# Nanobody recognition of a Tubby C 2 family protein

An arginine on a β-strand marked this site on the target, a Tubby C 2 family protein from Carnobacterium. With it came a lysine, several hydrophobic side chains and loops bearing aspartates. Every structure and outcome described here was predicted by computation, and none was measured in an experiment.

Target sequence: MIHIYMKEQYVARKERIIIKDEAGKDIYLITGKWGNVGDGLYLYKIDGTLVAEVKQTKLSLMPKFDIYLSGKKVCSVSKYPGIHNPYFRVSRIHWIISGDFANHHYKILHLTKTVMTMDKVYLASGDFYALSIKREQDLPLCVCLAVILDHWVIPRAPAKDGPLNLPAY

Starting nanobody: EVQLVESGGGLVQAGGSLRLSCVASGITVSDDVIAWYRQPPGNERDWVATIIDDSTYYADSVKGRFTVSRDNAKNTLYLQMNSLEPEDTATYYCWDIENRIWGQGTLVTVSS

In silico complex, binder last:
Amino acid sequence: MIHIYMKEQYVARKERIIIKDEAGKDIYLITGKWGNVGDGLYLYKIDGTLVAEVKQTKLSLMPKFDIYLSGKKVCSVSKYPGIHNPYFRVSRIHWIISGDFANHHYKILHLTKTVMTMDKVYLASGDFYALSIKREQDLPLCVCLAVILDHWVIPRAPAKDGPLNLPAY
Amino acid sequence: EVQLVESGGGLVQAGGSLRLSCVASGITVSDDVIAWYRQPPGNERDWVATIIDDSTYYADSVKGRFTVSRDNAKNTLYLQMNSLEPEDTATYYCWDIENRIWGQGTLVTVSS
């Protein structure tokens, strides 16, 4: 079980997201832009090595994204309507993403097995999304999926009083 | 349009110091993620250091000896290299990660 952290971001002209490990060490940089067909996000190691690309291929209420690892397309991600919440399907590897996105909690599943769980956490240095990933080999793909969902579930205004903002006492 | 130009390379004896410069045009150096790489003769390019905002990151082989800094007024990134060793001999490049632009490089030779 691997635990990594993605700082809650604000909307900006250029997206820049830092991923941290459990020791607080920066391990990935995500950069790029969002909003148009052909726009993309790029996942880099801190040394500048490109690990993954995420390309948006459909703009709509049901968006679609292609994910590339090491220059090869490995899957597509599509949003679907659900009874209470939307869900996402990851092609070729048959992962399903579901949960309470408004309350910043979701899971990635393969059949009956959990691939990843995301929860919002409150740390002294700010608010983070904690990613609990079962297998190290899934790490780059899980980070890409988390970034896609971060852009999709995060409100335009800051979420100061969201479901995961608990009073101190 | 975006250009990175390295300078400051040269011949230096082991134990010496050298400061490399990377002058940027077409971008603002404080807004981008920029890395230093080096290519030893006959070898592949190796990562040296990265600066992201105010955070700096170093390869284990140079940690404690090399320091990255910026001069925003000159739109310039610096690599201060101390306690140089013959294995530090390489052509040094700066690389803008987000624009994917390499500089032309500056040769550093460390003699024993």
């Amino acid at each position: 079980m691997i635990h990594i952290y993605m700082k809650e971001q604000y909307v900006a002209r250029k997206e820049r997201i830092i991923i941290k490990d459990e020791a607080g060490k920066d391990i990935y940089l995500i950069t790029g832009k969002w909003g148009n067909v052909g726009d993309g996000l790029y996942l880099y190691k801190i040394d500048g090595t490109l690990v993954a690309e995420v390309k948006q291929t459909k703009l709509s209420l049901m968006p679609k994204f292609d994910i590339y690892l090491s220059g090869k397309k490995v899957c597509s991600v599509s949003k679907y309507p659900g009874i209470h919440n939307p869900y996402f399907r990851v092609s070729r590897i048959h992962w399903i993403i579901s949960g309470d996105f408004a309350n910043h909690h979701y899971k990635i599943l393969h059949l009956t097995k959990t691939v990843m769980t995301m929860d919002k956490v409150y740390l002294a240095s700010g608010d983070f999304y904690a990613l609990s990933i079962k297998r190290e080999q899934d790490l780059p793909l899980c980070v890409c999926l988390a970034v896609i969902l971060d852009h999709w579930v995060i409100p335009r205004a800051p979420a100061k009083d969201g479901p995961l903002n608990l009073p101190a006492y | 349009e975006v250009q990175l130009v390295e300078s400051g390379g040269g011949l230096v004896q082991a134990g010496g110091s050298l400061r490399l410069s990377c002058v940027a045009s077409g971008i603002t150096v404080s807004d981008d993620v920029i890395a230093w790489y080096r290519q030893p003769p006959g070898n592949e390019r190796d990562w040296v250091a990265t600066i992201i905002d105010d955070s700096t990151y170093y390869a284990d082989s140079v940690k404690g000896r090399f320091t990255v800094s910026r001069d925003n007024a000159k739109n310039t990134l610096y690599l201060q290299m101390n306690s140089l060793e013959p294995e530090d001999t390489a052509t040094y490049y700066c690389w803008d990660i987000e624009n994917r632009i390499w500089g032309q490089g500056t040769l550093v030779t460390v003699s024993s």

Numbering runs sequentially along each chain, without an antibody scheme, and all edits belong to the binder. At the start, target Arg16 formed salt bridges with the binder's Asp53 and Glu98, hydrogen-bonded to the backbone of its Asp31 and lay against its Val33. Binder Thr50 and Tyr37 hydrogen-bonded to the backbone of target Ile46 and Asp47, respectively. Each candidate was made from the incumbent, the best design so far, and compared with it.

## Asp32Glu and Thr50Lys

Asp32Glu with Thr50Lys made predicted binding far weaker. Asp32 in CDR1 had paired with target Lys14, and Thr50 in CDR2 with the target Ile46 backbone, but the candidate could not be placed reliably. Since glutamate preserved the charge, the long, cationic lysine seemed the likelier disruption.

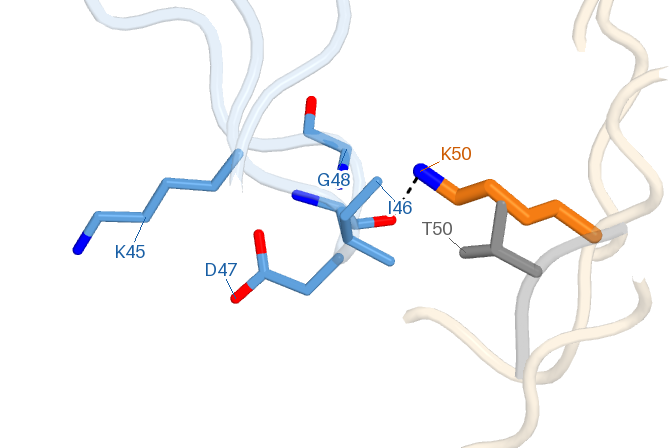
Thr50Lys beside target Ile46 and Asp47, with the old side chain gray, the new one orange and target residues blue. Here and below, any dashes link polar atoms that lie close in one sampled model; only those that persist from model to model count as bonds in the text.

## Asp31Gly and Thr50Pro

With Asp31Gly and Thr50Pro, the modelled interaction became much weaker. No dependable arrangement emerged. Glycine may have loosened the CDR1 backbone that met target Arg16, while proline lacked a donor for hydrogen bonding to target Ile46.

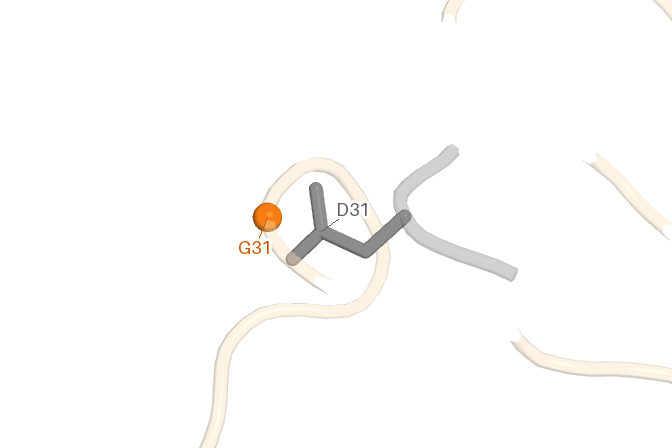
Asp31Gly, with no target residue near enough to be drawn.

## Asp32Ser, Thr50Lys and Arg100Trp

Together, Asp32Ser, Thr50Lys and Arg100Trp were predicted to be strongly deleterious. The binding geometry became uncertain. Serine removed the charge facing target Lys14, lysine again replaced Thr50, and a bulky ring replaced a CDR3 arginine that had only grazed target Tyr42 and Tyr44. Their effects could not be separated.

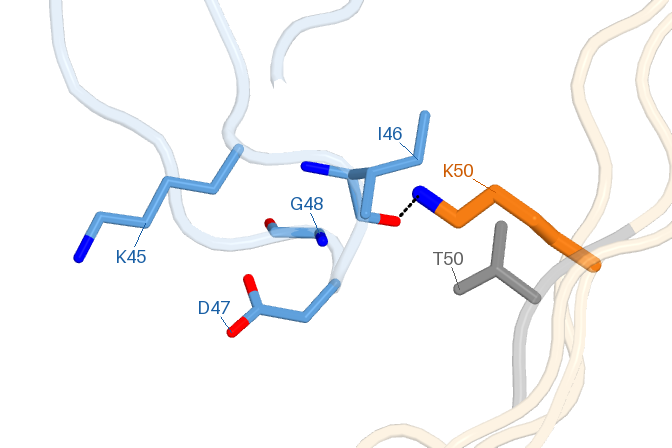
Thr50Lys beside target Lys45, Ile46, Asp47 and Gly48.

## Asp31His, Glu98Leu and Arg100Gly

Predicted binding was far weaker after Asp31His, Glu98Leu and Arg100Gly. Glu98 in CDR3 had made a salt bridge with target Arg16 and a hydrogen bond with target Thr31. Leucine could supply neither, a plausible cause, although there was no trustworthy complex to inspect.

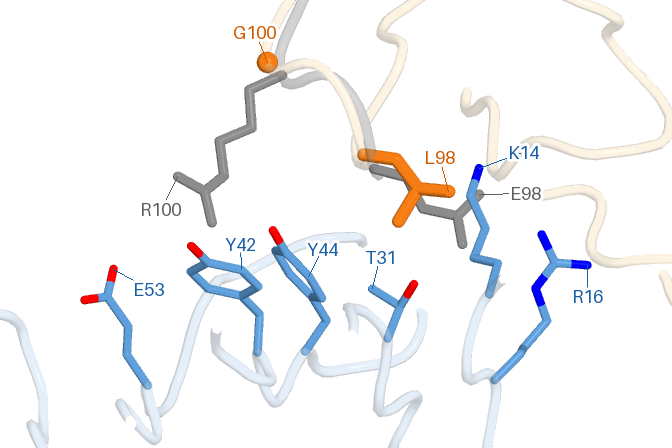
Glu98Leu and Arg100Gly laid onto the incumbent's pose, near target Arg16, Thr31, Tyr42 and Tyr44.

## Asp31Asn and Tyr57Glu

The pairing of Asp31Asn and Tyr57Glu was predicted to be roughly neutral, and the incumbent stayed. Asn31 kept the backbone hydrogen bond to target Arg16. In CDR2, Tyr57 had touched target Asp26 and Ile46 and hydrogen-bonded to the former; Glu57 rested on target Lys25 and Ile46 and bonded to the Asp26 backbone. Framework Trp47 also reached target Ile46. These gains may have offset repulsion between Glu57 and target Asp26.

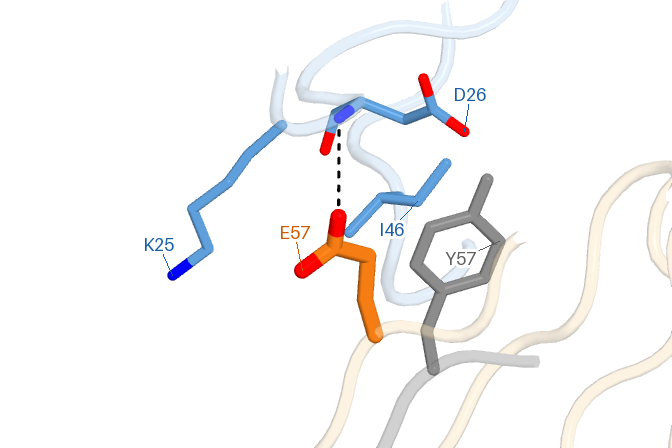
Tyr57Glu with target Lys25, Asp26 and Ile46.

## Val33Ile and Ile97Ala

Val33Ile and Ile97Ala left the modelled interaction much weaker. Val33 in CDR1 had nestled against target Arg16 and Leu29, and Ile97 in CDR3 against target Tyr44 and Gly48. Enlarging one and shortening the other may have spoiled the fit, and the candidate found no convincing orientation.

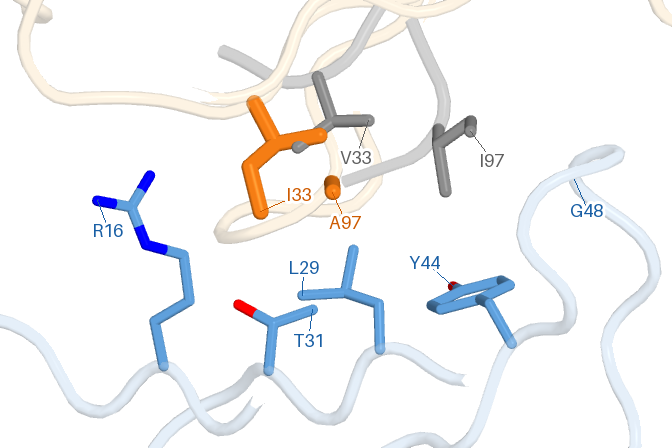
Val33Ile and Ile97Ala among target Arg16, Leu29, Tyr44 and Gly48.

## Asp32Glu and Ser55Asn

Asp32Glu with Ser55Asn made predicted binding stronger, and this candidate became the incumbent. Glu32 retained the salt bridge to target Lys14, while position 55 in CDR2 made no lasting contact before or after. The longer acid may have reached the lysine more comfortably, but the contacts did not explain the gain.

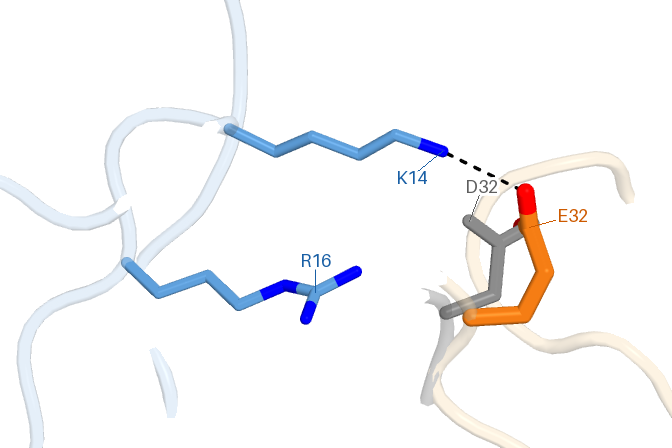
Asp32Glu near target Lys14 and Arg16.

## Thr50Asn and Ile52Leu

Combining Thr50Asn and Ile52Leu was predicted to be highly deleterious. Asn50 still hydrogen-bonded to the target Ile46 backbone. Its CDR2 neighbor Ile52 had sat against target Ile18 and Leu29, whereas Leu52 merely brushed target Ile18, Asp26 and Ile46. Looser hydrophobic packing, caused by either edit, was a possible reason.

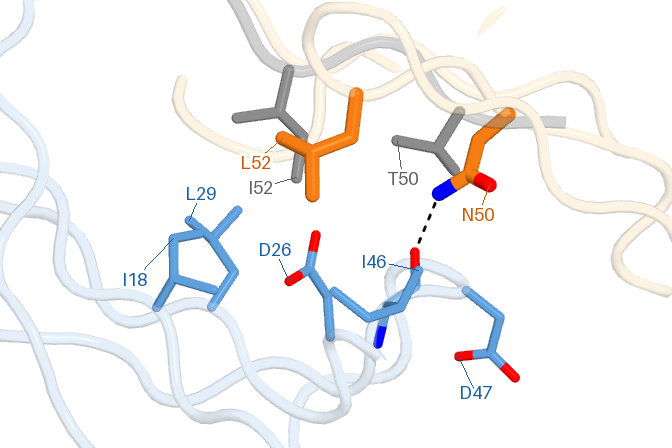
Thr50Asn and Ile52Leu with target Ile18, Asp26, Leu29 and Ile46.

## Asp31Trp and Ile34Leu

After Asp31Trp and Ile34Leu, both in CDR1, the modelled interaction got weaker. Trp31 kept the backbone bond to target Arg16 without finding a partner for its ring, and neither residue at position 34 engaged the target persistently. The contacts left the decline unexplained.

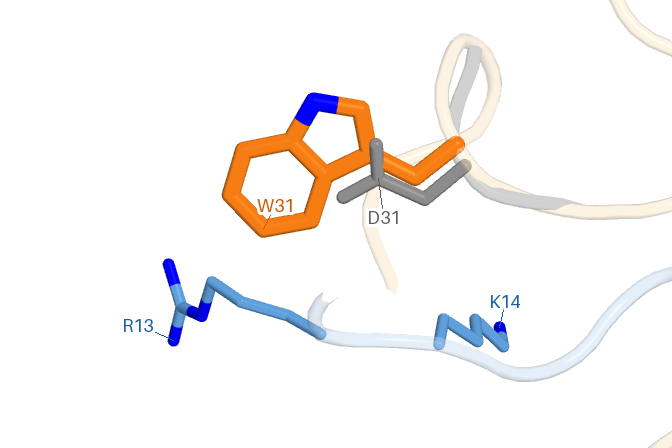
Asp31Trp near target Arg13 and Lys14.

## Asp31Trp, Ile52Leu and Arg100Gln

Together, Asp31Trp, Ile52Leu and Arg100Gln were predicted to be beneficial, and all were carried forward. Trp31 now lay against target Ala12 while keeping its backbone bond. Leu52 held target Ile18 and exchanged target Leu29 for Asp26. Gln100 replaced the arginine's glancing contacts with a hydrogen bond to target Tyr44.

Elsewhere, Thr50 settled against target Ile46, and Asn55 hydrogen-bonded to target Asp26. Asp53 traded its salt bridge with target Arg16 for a hydrogen bond to target Gln9, and Val33 lost touch with that arginine. Trp31 and Leu52 had each appeared in a losing candidate, so either their value depended on context or Gln100 outweighed them.

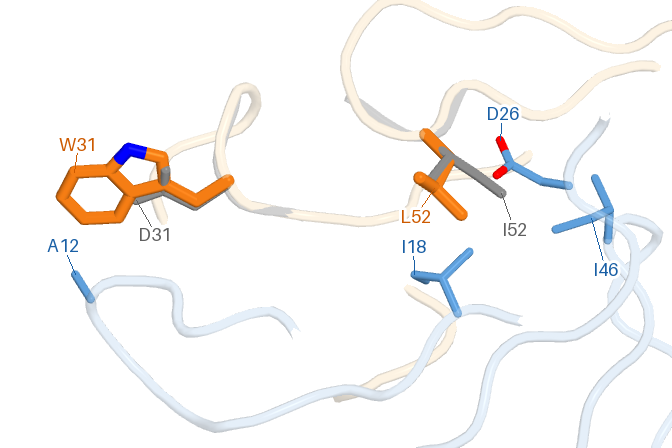
Asp31Trp and Ile52Leu near target Ala12, Ile18 and Asp26, with the old binder laid onto the new pose.

## Ser30Arg and Trp95His

With Ser30Arg and Trp95His, the modelled interaction got stronger, and both edits entered the incumbent. Position 30 in CDR1 had no stable target partner in either form, and His95 in CDR3 gave up the tryptophan's contact with target Gly48. Asp53, however, recovered its salt bridge to target Arg16, suggesting an indirect benefit.

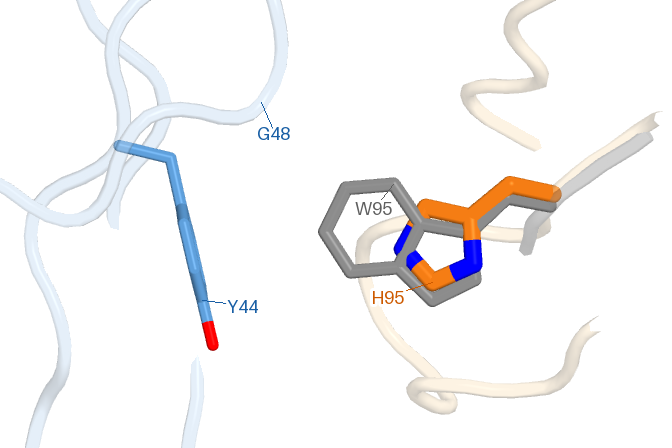
Trp95His beside target Tyr44 and Gly48.

## Thr50Val and Glu98Tyr

Thr50Val plus Glu98Tyr gave far weaker predicted binding. The complex could no longer be modelled with confidence. Valine kept threonine's shape at target Ile46 but lacked its hydroxyl, and tyrosine removed a charge that by now paired with both target Lys14 and Arg16. Either loss could have been responsible.

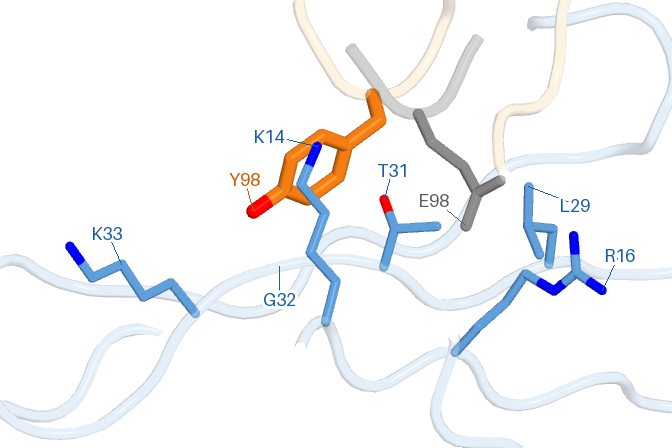
Glu98Tyr among target Lys14, Arg16, Leu29 and Thr31.

## Gly26Ala, Asp53Arg and Tyr57Ile

The combination of Gly26Ala, Asp53Arg and Tyr57Ile was predicted to be severely deleterious. Its placement was unresolved. Gly26 in CDR1 had made no sustained contact, so suspicion fell on CDR2: Arg53 could have repelled target Arg16, and Ile57 lacked the ring and hydroxyl that had suited the target's Asp26 loop.

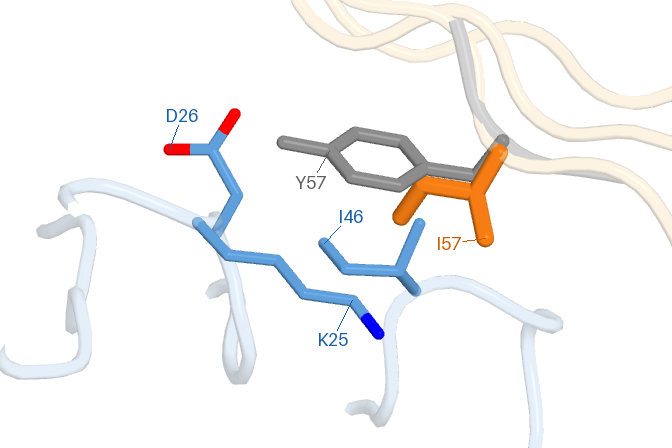
Tyr57Ile laid onto the incumbent's pose, beside target Lys25, Asp26 and Ile46.

## Trp31Ile and Tyr57Arg

Following Trp31Ile and Tyr57Arg, the modelled interaction was much weaker. Trp31 had covered target Val11 and Ala12, while Tyr57 had lain along target Lys25, Asp26 and Ile46. No credible binding mode remained, perhaps because neither replacement offered a broad aromatic face.

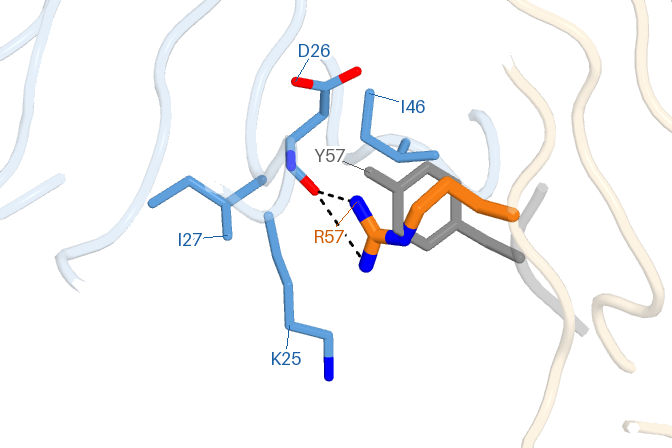
Tyr57Arg with target Lys25, Asp26, Ile27 and Ile46.

## Trp31Ile and Leu52Tyr

Trp31Ile with Leu52Tyr made predicted binding weaker. Ile31 lost the tryptophan's contacts, and the binder shifted. The larger Tyr52 spread over target Arg16, Ile18 and Leu29 through Thr31, hydrogen-bonding to the backbone of target Ile17 and Ile30, and Glu32 gained a salt bridge to target Arg16. Yet Val33, Thr50 and Asp53 lost contacts with target Leu29, Ile46 and Gln9, respectively. The new interactions apparently did not repay the losses.

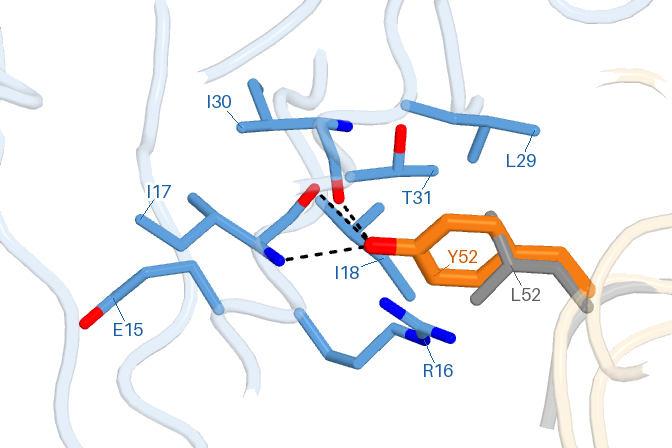
Leu52Tyr near target Arg16, Ile17, Ile18 and Ile30, with the old binder laid onto the new pose.

## Trp31Asp and Glu98Asp

Trp31Asp and Glu98Asp were jointly predicted to be strongly deleterious. Asp31 kept the backbone bond but uncovered target Val11 and Ala12. Asp98 still paired with target Arg16, though no longer reaching target Lys14, Leu29 or Thr31, and Asp53 lost its salt bridge. Length as well as charge therefore seemed to matter at position 98, although that edit was not isolated.

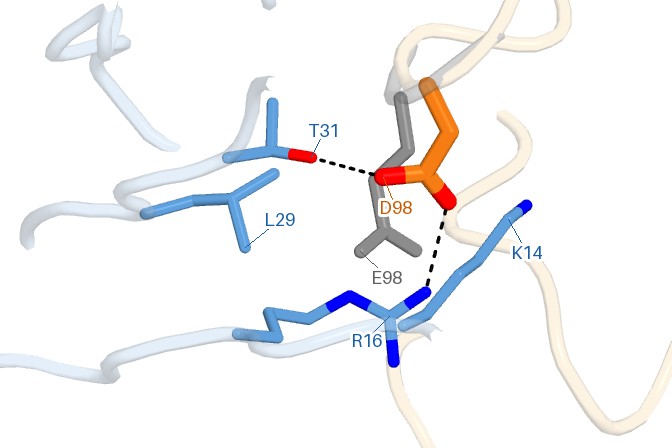
Glu98Asp with target Lys14, Arg16, Leu29 and Thr31.

## Tyr57Phe and Glu98Leu

With Tyr57Phe and Glu98Leu, predicted binding was far weaker. The candidate had no well-defined position on the target. Phenylalanine lacked a hydroxyl to offer target Asp26, and leucine a charge for target Lys14 and Arg16, suggesting that hydrophobic bulk could not replace these polar groups together.

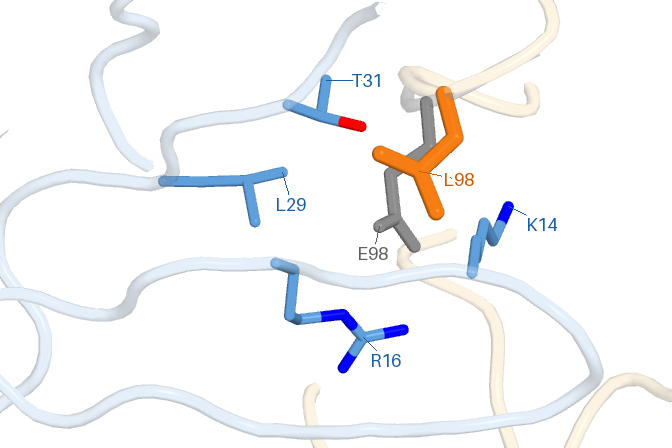
Glu98Leu laid onto the incumbent's pose, near target Lys14, Arg16, Leu29 and Thr31.

## The resulting design

The best design came from the Ser30Arg and Trp95His candidate, which also carried Asp31Trp, Asp32Glu, Ile52Leu, Ser55Asn and Arg100Gln. Its predicted binding was far stronger than the starting nanobody's, and its interface was modelled with confidence.

Final sequence: EVQLVESGGGLVQAGGSLRLSCVASGITVRWEVIAWYRQPPGNERDWVATILDDNTYYADSVKGRFTVSRDNAKNTLYLQMNSLEPEDTATYYCHDIENQIWGQGTLVTVSS

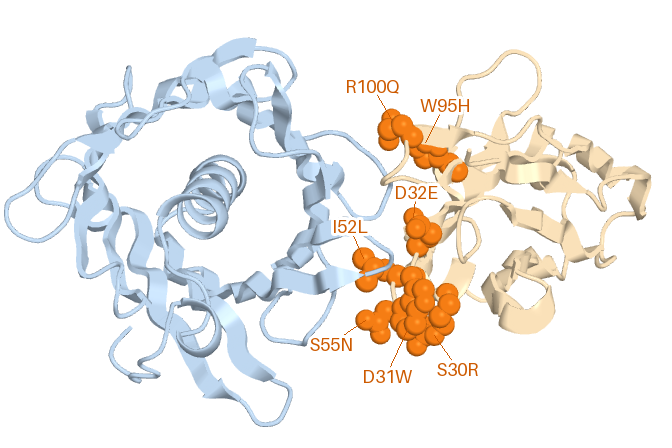
The final complex, with the target pale blue, the binder pale orange and side chains that differ from the start as orange spheres.

## What the target wanted from a binder

Because edits always came in groups, preferences at single positions remained inferences. The predictions favored acids facing target Lys14 and Arg16: Glu32, Asp53 and especially Glu98, long enough to reach both. They also favored the small, hydroxyl-bearing Thr50 at target Ile46, and Tyr57 at the target's Asp26 loop, where glutamate was tolerated too.

Around these polar contacts, the favored design set Trp31 on target Val11 and Ala12, aliphatic Val33, Leu52 and Ile97 across target Ile18, Leu29 and Tyr44, and the amides Asn55 and Gln100 at target Asp26 and Tyr44. Framework Tyr37 and Trp47 met target Asp47 but were never varied.

The predictions argued against replacing Thr50, shortening or neutralizing Glu98, reversing the charge of Asp53, resizing Val33 and Ile97 together, or putting isoleucine at position 31 or tyrosine at position 52.